Sequence Variants of a Minibinder Against a GGDEF Domain-Containing Protein

The target was a GGDEF domain-containing protein from Thermaceae.

Target sequence: MVMEALRDEDLKLAELLERMQAELEQPIPRLERLRADLKSARAMLEARNQALLRSRNPELGEEDGLTGLLDRSAFERALQRVYEEGEAFSLVFVEVDGFAQLAGRFGQLADEVLRRVGQLVRRVLRASDVAGRVGEANLALILRGISNDRAFGVCERLRVAVLKYPWPSLHPELRVTLSLGFASRGDDSSAQHVMERAQRFLAEAIEAGRNQTFPGLYY

Starting binder sequence: STEEENQALYMELFERLKEFIKENGIKISEENLEFLREQIGLFPSFSLEAVEDVLEFILDFIDYAGFSEKEKKMVMKETVKVLKEIPKRRQ

Predicted complex (target, then binder):
Amino acid sequence: MVMEALRDEDLKLAELLERMQAELEQPIPRLERLRADLKSARAMLEARNQALLRSRNPELGEEDGLTGLLDRSAFERALQRVYEEGEAFSLVFVEVDGFAQLAGRFGQLADEVLRRVGQLVRRVLRASDVAGRVGEANLALILRGISNDRAFGVCERLRVAVLKYPWPSLHPELRVTLSLGFASRGDDSSAQHVMERAQRFLAEAIEAGRNQTFPGLYY
Amino acid sequence: STEEENQALYMELFERLKEFIKENGIKISEENLEFLREQIGLFPSFSLEAVEDVLEFILDFIDYAGFSEKEKKMVMKETVKVLKEIPKRRQ
Repeated sequence: MVMEALRDEDLKLAELLERMQAELEQPIPRLERLRADLKSARAMLEARNQALLRSRNPELGEEDGLTGLLDRSAFERALQRVYEEGEAFSLVFVEVDGFAQLAGRFGQLADEVLRRVGQLVRRVLRASDVAGRVGEANLALILRGISNDRAFGVCERLRVAVLKYPWPSLHPELRVTLSLGFASRGDDSSAQHVMERAQRFLAEAIEAGRNQTFPGLYY
Repeated sequence: STEEENQALYMELFERLKEFIKENGIKISEENLEFLREQIGLFPSFSLEAVEDVLEFILDFIDYAGFSEKEKKMVMKETVKVLKEIPKRRQ
């Protein structure tokens, strides 16, 4: 099964690249067709990944239809399970800054913002990590690992990736930032206690002016 | 290691695009060129999902960078060409 999945992924990549090449070799190529092909390929990949996730973790099978991440209930079950395993982890809470105003001003482009943010989240995560959409403008991550430095680094990679993403390609006035708070598992009495600490740090990042990660890190 | 190999592959994509842009007389600001380098350098793997993410980023970037329609198509054509070549060299 692993060898077959790897070959299938390679075939899907080759098919995508061949379709894009064929369009680019037309007498009058259209870049919006490349975007459409890519969107279709992503939808197929998301469906396959959800099927694989459900097969290995049936209790974690529900996804948020917009981002492709776990929905809130599935994320909370994953958090409880990771906590009960006893291994080190960090919990990250993320807010898309000013999302209500963004949605009010840009309408359906707010959905594209969340879709791009979801893509960027998956880019910074490893296979053992978990991500979910836990509110309208909120994402959460479970980072299996042991150090605040690594959690801070992942948070900053995500924040910078979103900050510098070419949002004006979607709309000239569109700008998107994230605020992030994280807490590494310590002597907490429950998964809820870890969550409350991470949420408190997110609130501090927002109060401090948004577009930043709390707690900070020294040099 | 595999992580170092993946980083090298994405840096090769960047270097190939940089040279292609210069060789074809396509103008790009130093700020946009550095942005391209920084963003490509954030891709930690060479998987189907990561390649799809890179392709979407490049499509967004060429709109942002102010290339003409002809220049956008040239850059995308080179991008696809390089991405097709990279997996063969991992072997």

All structures and binding effects were predicted by computation, and none was measured.

(1) The first variant combined Glu52Asp in binder helix 3 with Lys84Glu in helix 4. Glu52 had rested against target Leu38, Ala41 and Arg42, while Lys84 had touched target Leu17 and Gln21 and formed a salt bridge with Glu18. The pair lowered predicted affinity greatly, and the starting design remained the incumbent. The complex could not be modelled reliably, so no new contacts could be assigned. Repulsion between Glu84 and target Glu18 was a plausible cause, but could not be separated from the shortening at position 52.

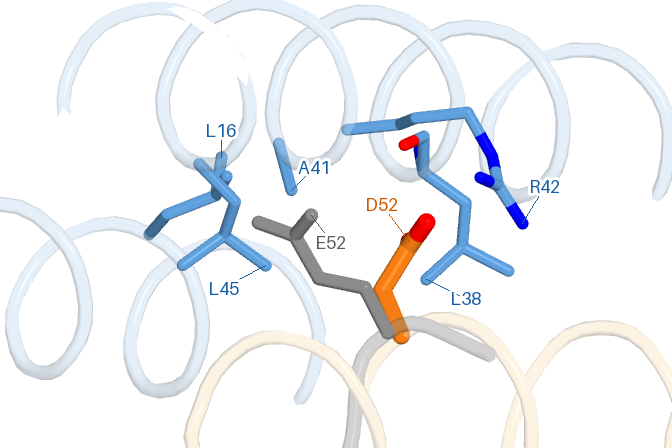
Glu52Asp near target Leu38, Ala41 and Arg42, with the old side chain gray, the new one orange and target residues blue. Each close-up shows one of several predicted models, with close polar atoms joined by dashes; a bond that most other predictions lack is treated as absent in the text.

(2) Pro44Lys altered the binder loop before helix 3, where proline had touched target Arg123, and Asp53Glu lengthened a helix 3 residue that had contacted target Arg42 and Gln119. Against the incumbent, this variant won on predicted affinity by a wide margin, and both mutations were carried forward. Lys44 hydrogen-bonded to the target backbone at Arg123 and Leu125. Glu53 exchanged the salt bridge with target Arg42 for bridges with Arg122 and Arg123, presumably because its extra methylene brought them within reach.

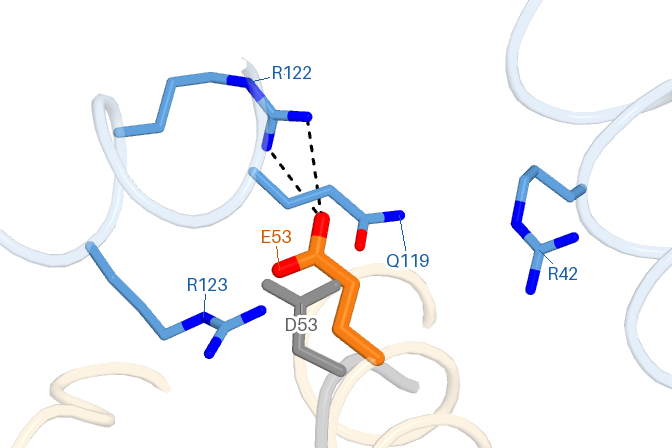
Asp53Glu with target Arg42, Gln119, Arg122 and Arg123.

(3) Glu52Ile was paired with Lys73Ile in binder helix 4. Glu52 had lain against target Leu38 and Arg42, and Lys73 had touched target Pro29 and Leu31, hydrogen-bonding to the Pro29 backbone. Together the mutations weakened computed affinity for the target and were discarded. Ile52 added contact with target Ala41, whereas Ile73 kept its neighbours but lost the hydrogen bond. The added nonpolar surface may not have repaid the loss of polar interactions.

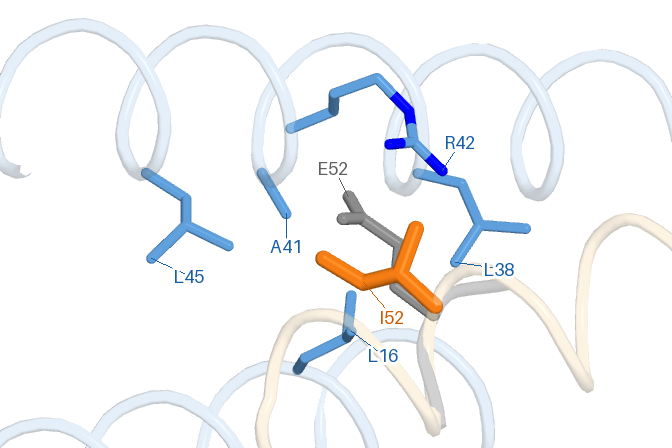
Glu52Ile with target Leu38, Ala41, Arg42 and Leu45.

(4) Glu49Arg reversed the charge of a binder helix 3 residue that had formed a salt bridge with target Arg122. The mutation was predicted to favor complex formation, and the variant became the incumbent. Arg49 settled against target Leu45, although its positive charge lay near Arg122. Packing by the long aliphatic stem of arginine may have outweighed this repulsion, since the charges alone suggested the opposite result.

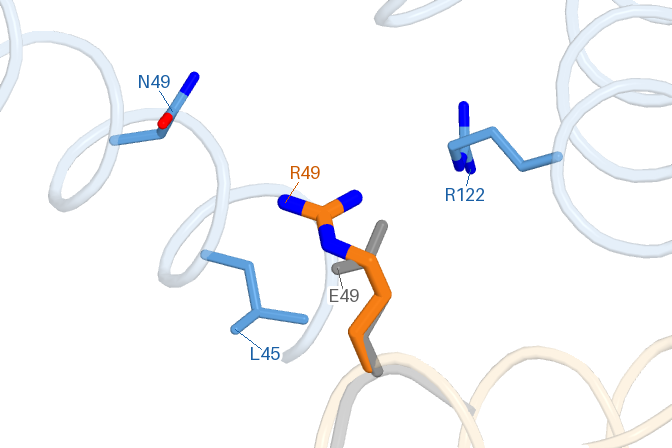
Glu49Arg with target Leu45, Asn49 and Arg122.

(5) Leu59Glu introduced a carboxylate in binder helix 3, where leucine had contacted target Leu34 and Arg35. In the prediction it rendered the binder far less potent at binding the target, and it was rejected. Glu59 formed a salt bridge with Arg35 but lost Leu34, and binder Leu55 parted from target Leu38. The ion pair probably could not compensate for disrupted hydrophobic packing and the cost of stripping water from a charge.

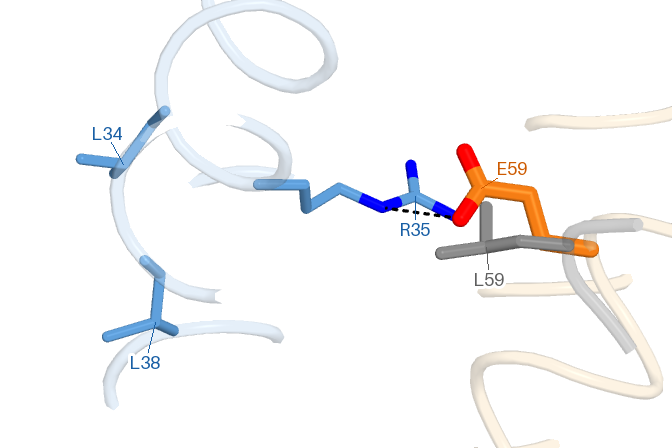
Leu59Glu with target Leu34, Arg35 and Leu38.

(6) Glu52Ile and Lys84His replaced binder residues that had formed salt bridges with target Arg42 and Glu18, respectively. Built from the incumbent, this variant was predicted to be the weaker binder and was set aside. Ile52 touched target Leu38, Ala41 and Arg42, while His84 retained only target Leu17. Both bridges disappeared, as did one between binder Glu56 and target Arg115, so the cost may have been cumulative.

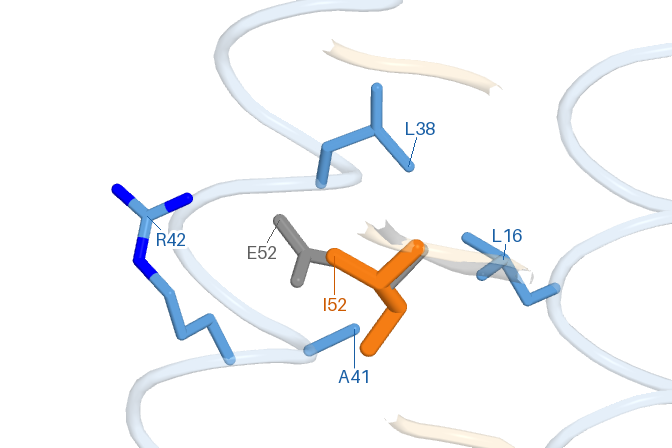
Glu52Ile with target Leu16, Leu38, Ala41 and Arg42.

(7) Lys44Val replaced the binder loop residue bonded to the backbone of target Arg123 and Leu125, and Glu52Asp shortened the acid paired with target Arg42. Their joint effect was to lower modelled affinity, and the incumbent stood. Asp52 preserved the salt bridge and the contact with target Leu38, but Val44 made no persistent contact. The lost backbone hydrogen bonds were therefore the likelier cause, although neither mutation was tested alone.

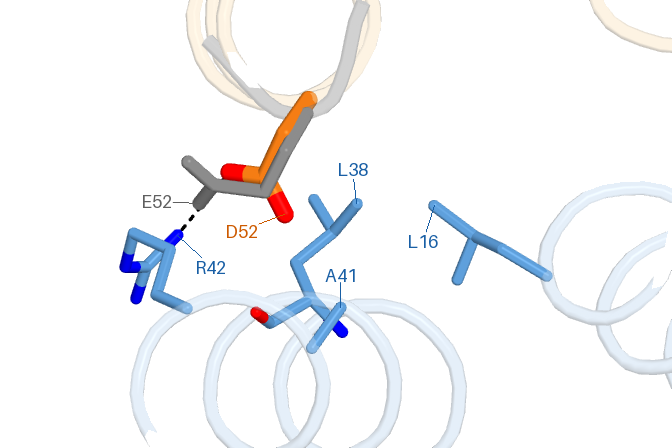
Glu52Asp with target Leu16, Leu38, Ala41 and Arg42.

(8) Lys84Asn removed the charge from the binder residue that had engaged target Leu17, Glu18 and Gln21. The variant roughly tied with the incumbent on predicted affinity and was not adopted. Asn84 still touched Leu17 and hydrogen-bonded to Gln21, but had no salt bridge with Glu18. That bridge thus appeared dispensable, as ion pairs exposed to water often are.

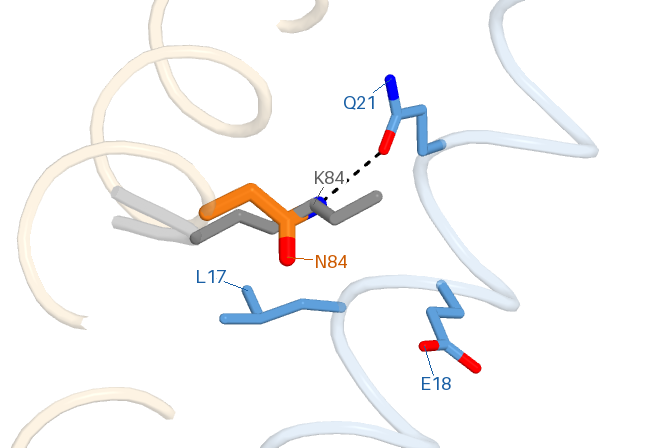
Lys84Asn with target Leu17, Glu18 and Gln21.

(9) Lys84Gln altered the same site, together with Leu48Met in binder helix 3, where leucine had sat among target Glu9, Lys12, Leu13 and Leu45. The pair left computed affinity essentially as it was, and neither mutation was kept. Met48 retained those neighbours and reached target Ala41, while Gln84 touched only target Leu17. Binder Phe46 and Arg49 lost their packing contacts, so gains and losses may have cancelled.

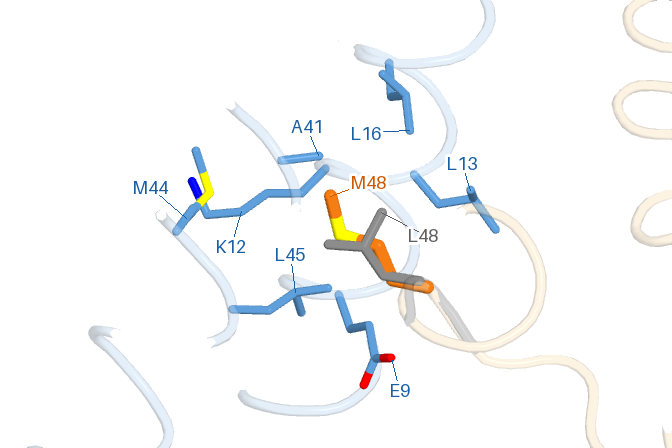
Leu48Met with target Glu9, Lys12, Leu13, Ala41 and Leu45.

(10) Phe35Ile in binder helix 2 was combined with Pro87His in helix 4. Phe35 had leaned on target Lys164 and Pro166, whereas Pro87 had no lasting contact with the target. The combination was predicted to favor complex formation and became the incumbent. Ile35 only grazed Lys164, but His87 lay against target Asp10, Leu13 and Ala14 and hydrogen-bonded to the Asp10 backbone. Binder Gln39 and Phe57 also gained contact with target Tyr165. The benefit could have come from the extended helix 4 interface, from repacking near helix 2, or from both.

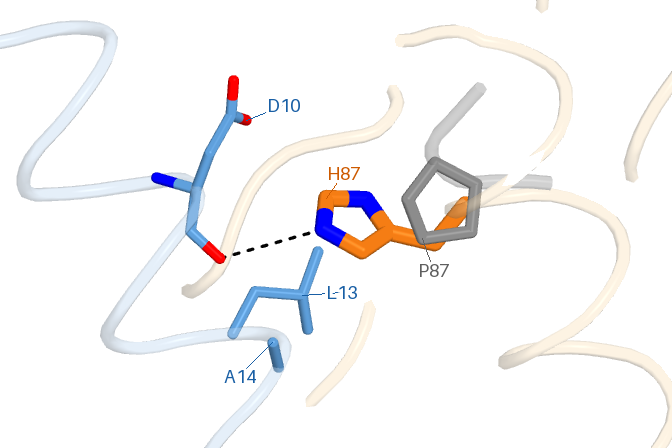
Pro87His with target Asp10, Leu13 and Ala14.

(11) Glu53Asp restored the starting residue where the binder's glutamate had touched target Gln119 and bridged to Arg122 and Arg123. It rendered the binder less potent in predicted binding, so Glu53 stayed. Asp53 hydrogen-bonded to Gln119 but paired with neither arginine. Because this lone mutation conserved charge, it pointed to side-chain length as the requirement and suggested that Glu53 had contributed to the gain in variant 2.

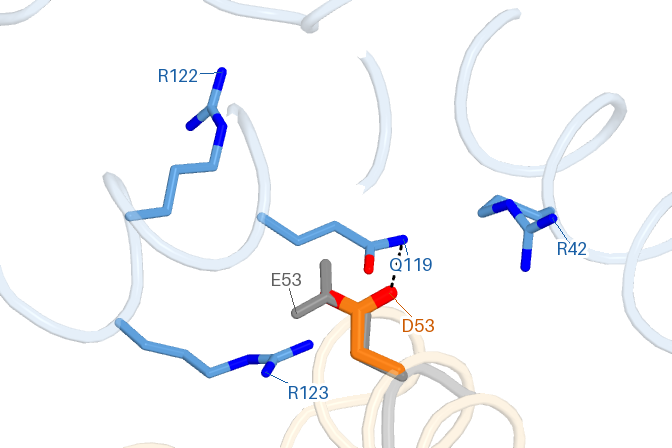
Glu53Asp with target Arg42, Gln119, Arg122 and Arg123.

(12) Leu42Ser, in binder helix 2, accompanied Glu52Ile. Leu42 had rested on target Arg123, and Glu52 on target Leu38 and Arg42. Relative to the incumbent, the resulting variant was computed to be much the weaker binder and was dropped. Ser42 hydrogen-bonded to Arg123, but binder Glu53 lost its salt bridge to that arginine. Ile52 added target Leu16 and Ala41 while giving up the Arg42 bridge. Leucine may have helped to position Arg123 for Glu53, though its role was not isolated.

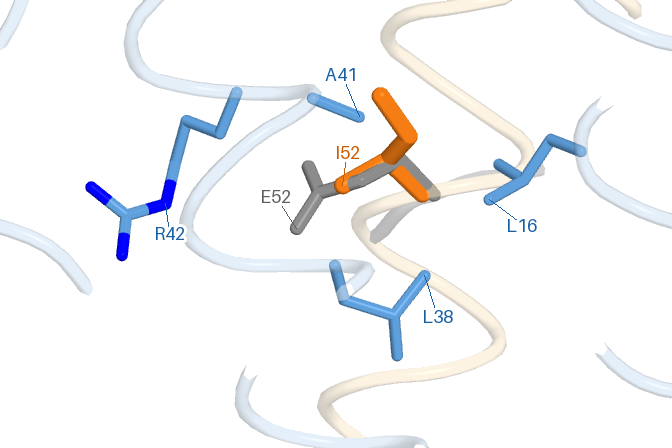
Glu52Ile beside target Leu16, Leu38, Ala41 and Arg42.

(13) Asp60Val replaced a binder helix 3 acid that had bridged to target Arg35 and Arg116 and hydrogen-bonded to Tyr165. The mutation kept predicted affinity about unchanged and was not retained. Val60 lay against target Pro166, and both it and binder Tyr64 made backbone hydrogen bonds to target Ser169. These contacts, with a smaller desolvation cost, may have offset the lost polar network.

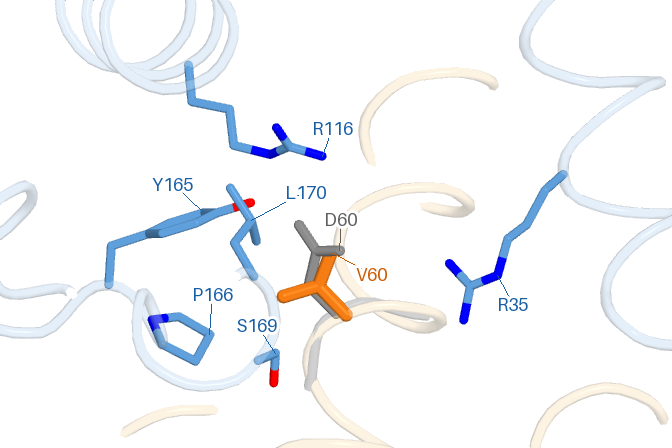
Asp60Val with target Arg35, Arg116, Tyr165, Pro166 and Ser169.

(14) Ser47Asn changed a binder loop residue that had only brushed target Glu9 and Leu13, while Glu52Ile removed the acid paired with target Arg42. Against the incumbent, the variant approximately tied on modelled affinity and was not carried forward. Asn47 remained marginal, and Ile52 contacted target Leu38, Ala41 and Arg42. Isoleucine thus seemed tolerable here, which suggested that its partner mutations, or the different backgrounds, had mattered in the earlier losses.

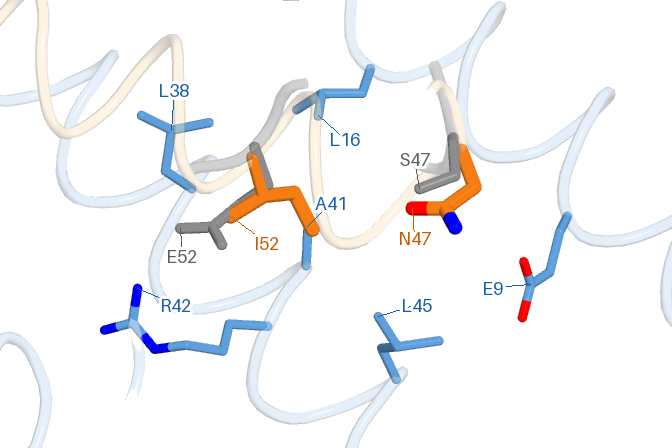
Glu52Ile and Ser47Asn with target Glu9, Leu38, Ala41 and Arg42.

(15) Phe61Leu in binder helix 3 was combined with Leu83Tyr in helix 4. Phe61 had scarcely reached target Pro166, and Leu83 had rested on target Leu17. The pair weakened predicted affinity for the target, leaving the incumbent in place. Leu61 met Pro166 and Tyr83 kept Leu17, so the direct contacts did not explain the result. Binder Gln39, Phe46 and Leu59 lost packing against target Tyr165, Leu13 and Leu34, respectively, possibly reflecting a shift in the overall fit.

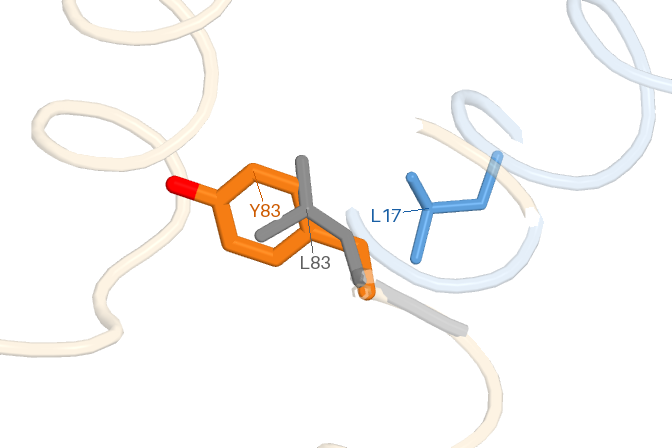
Leu83Tyr with target Leu17.

The best design overall was variant 10, which carried Phe35Ile, Pro44Lys, Glu49Arg, Asp53Glu and Pro87His. It was predicted to bind far better than the starting design, and its interface was modelled with confidence.

Final binder sequence: STEEENQALYMELFERLKEFIKENGIKISEENLEILREQIGLFKSFSLRAVEEVLEFILDFIDYAGFSEKEKKMVMKETVKVLKEIHKRRQ

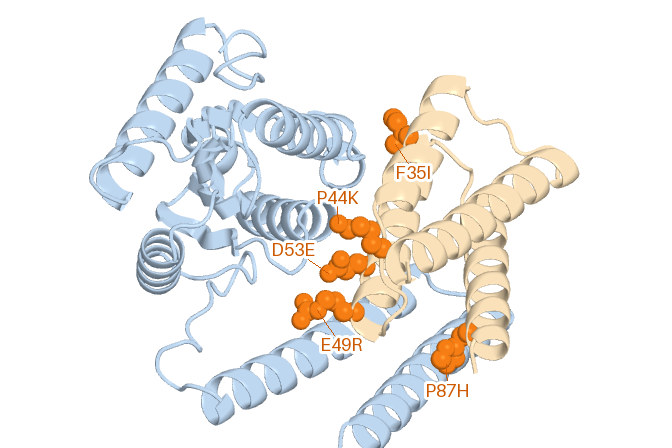
The final complex, with the target pale blue, the binder pale orange and side chains that differ from the start as orange spheres.

Taken together, the predictions favored a hydrophobic face on binder helices 3 and 4. Leu48, Val51, Leu55, Leu59, Met76, Val80 and Leu83 covered a leucine-rich target surface running from Leu13 to Leu45, although several of these positions were never varied. Beside this face, binder acids met target arginines, with the clearest preference being for a glutamate at 53 long enough to reach Arg122 and Arg123. Charge matching was not a sufficient guide, since arginine was preferred to glutamate at binder position 49. Paired mutations gave less direct support to leucine at 42, a long hydrogen-bond donor at 44, lysine at 73, and histidine at 87 together with isoleucine at 35.

Binder positions 47, 48, 52, 60 and 84 each accepted some substitution without a net predicted gain. The predictions argued against a carboxylate at 59 or a shortened acid at 53 and, more tentatively, against an acid at 84, serine at 42, valine at 44, isoleucine at 73, or tyrosine at 83 combined with leucine at 61.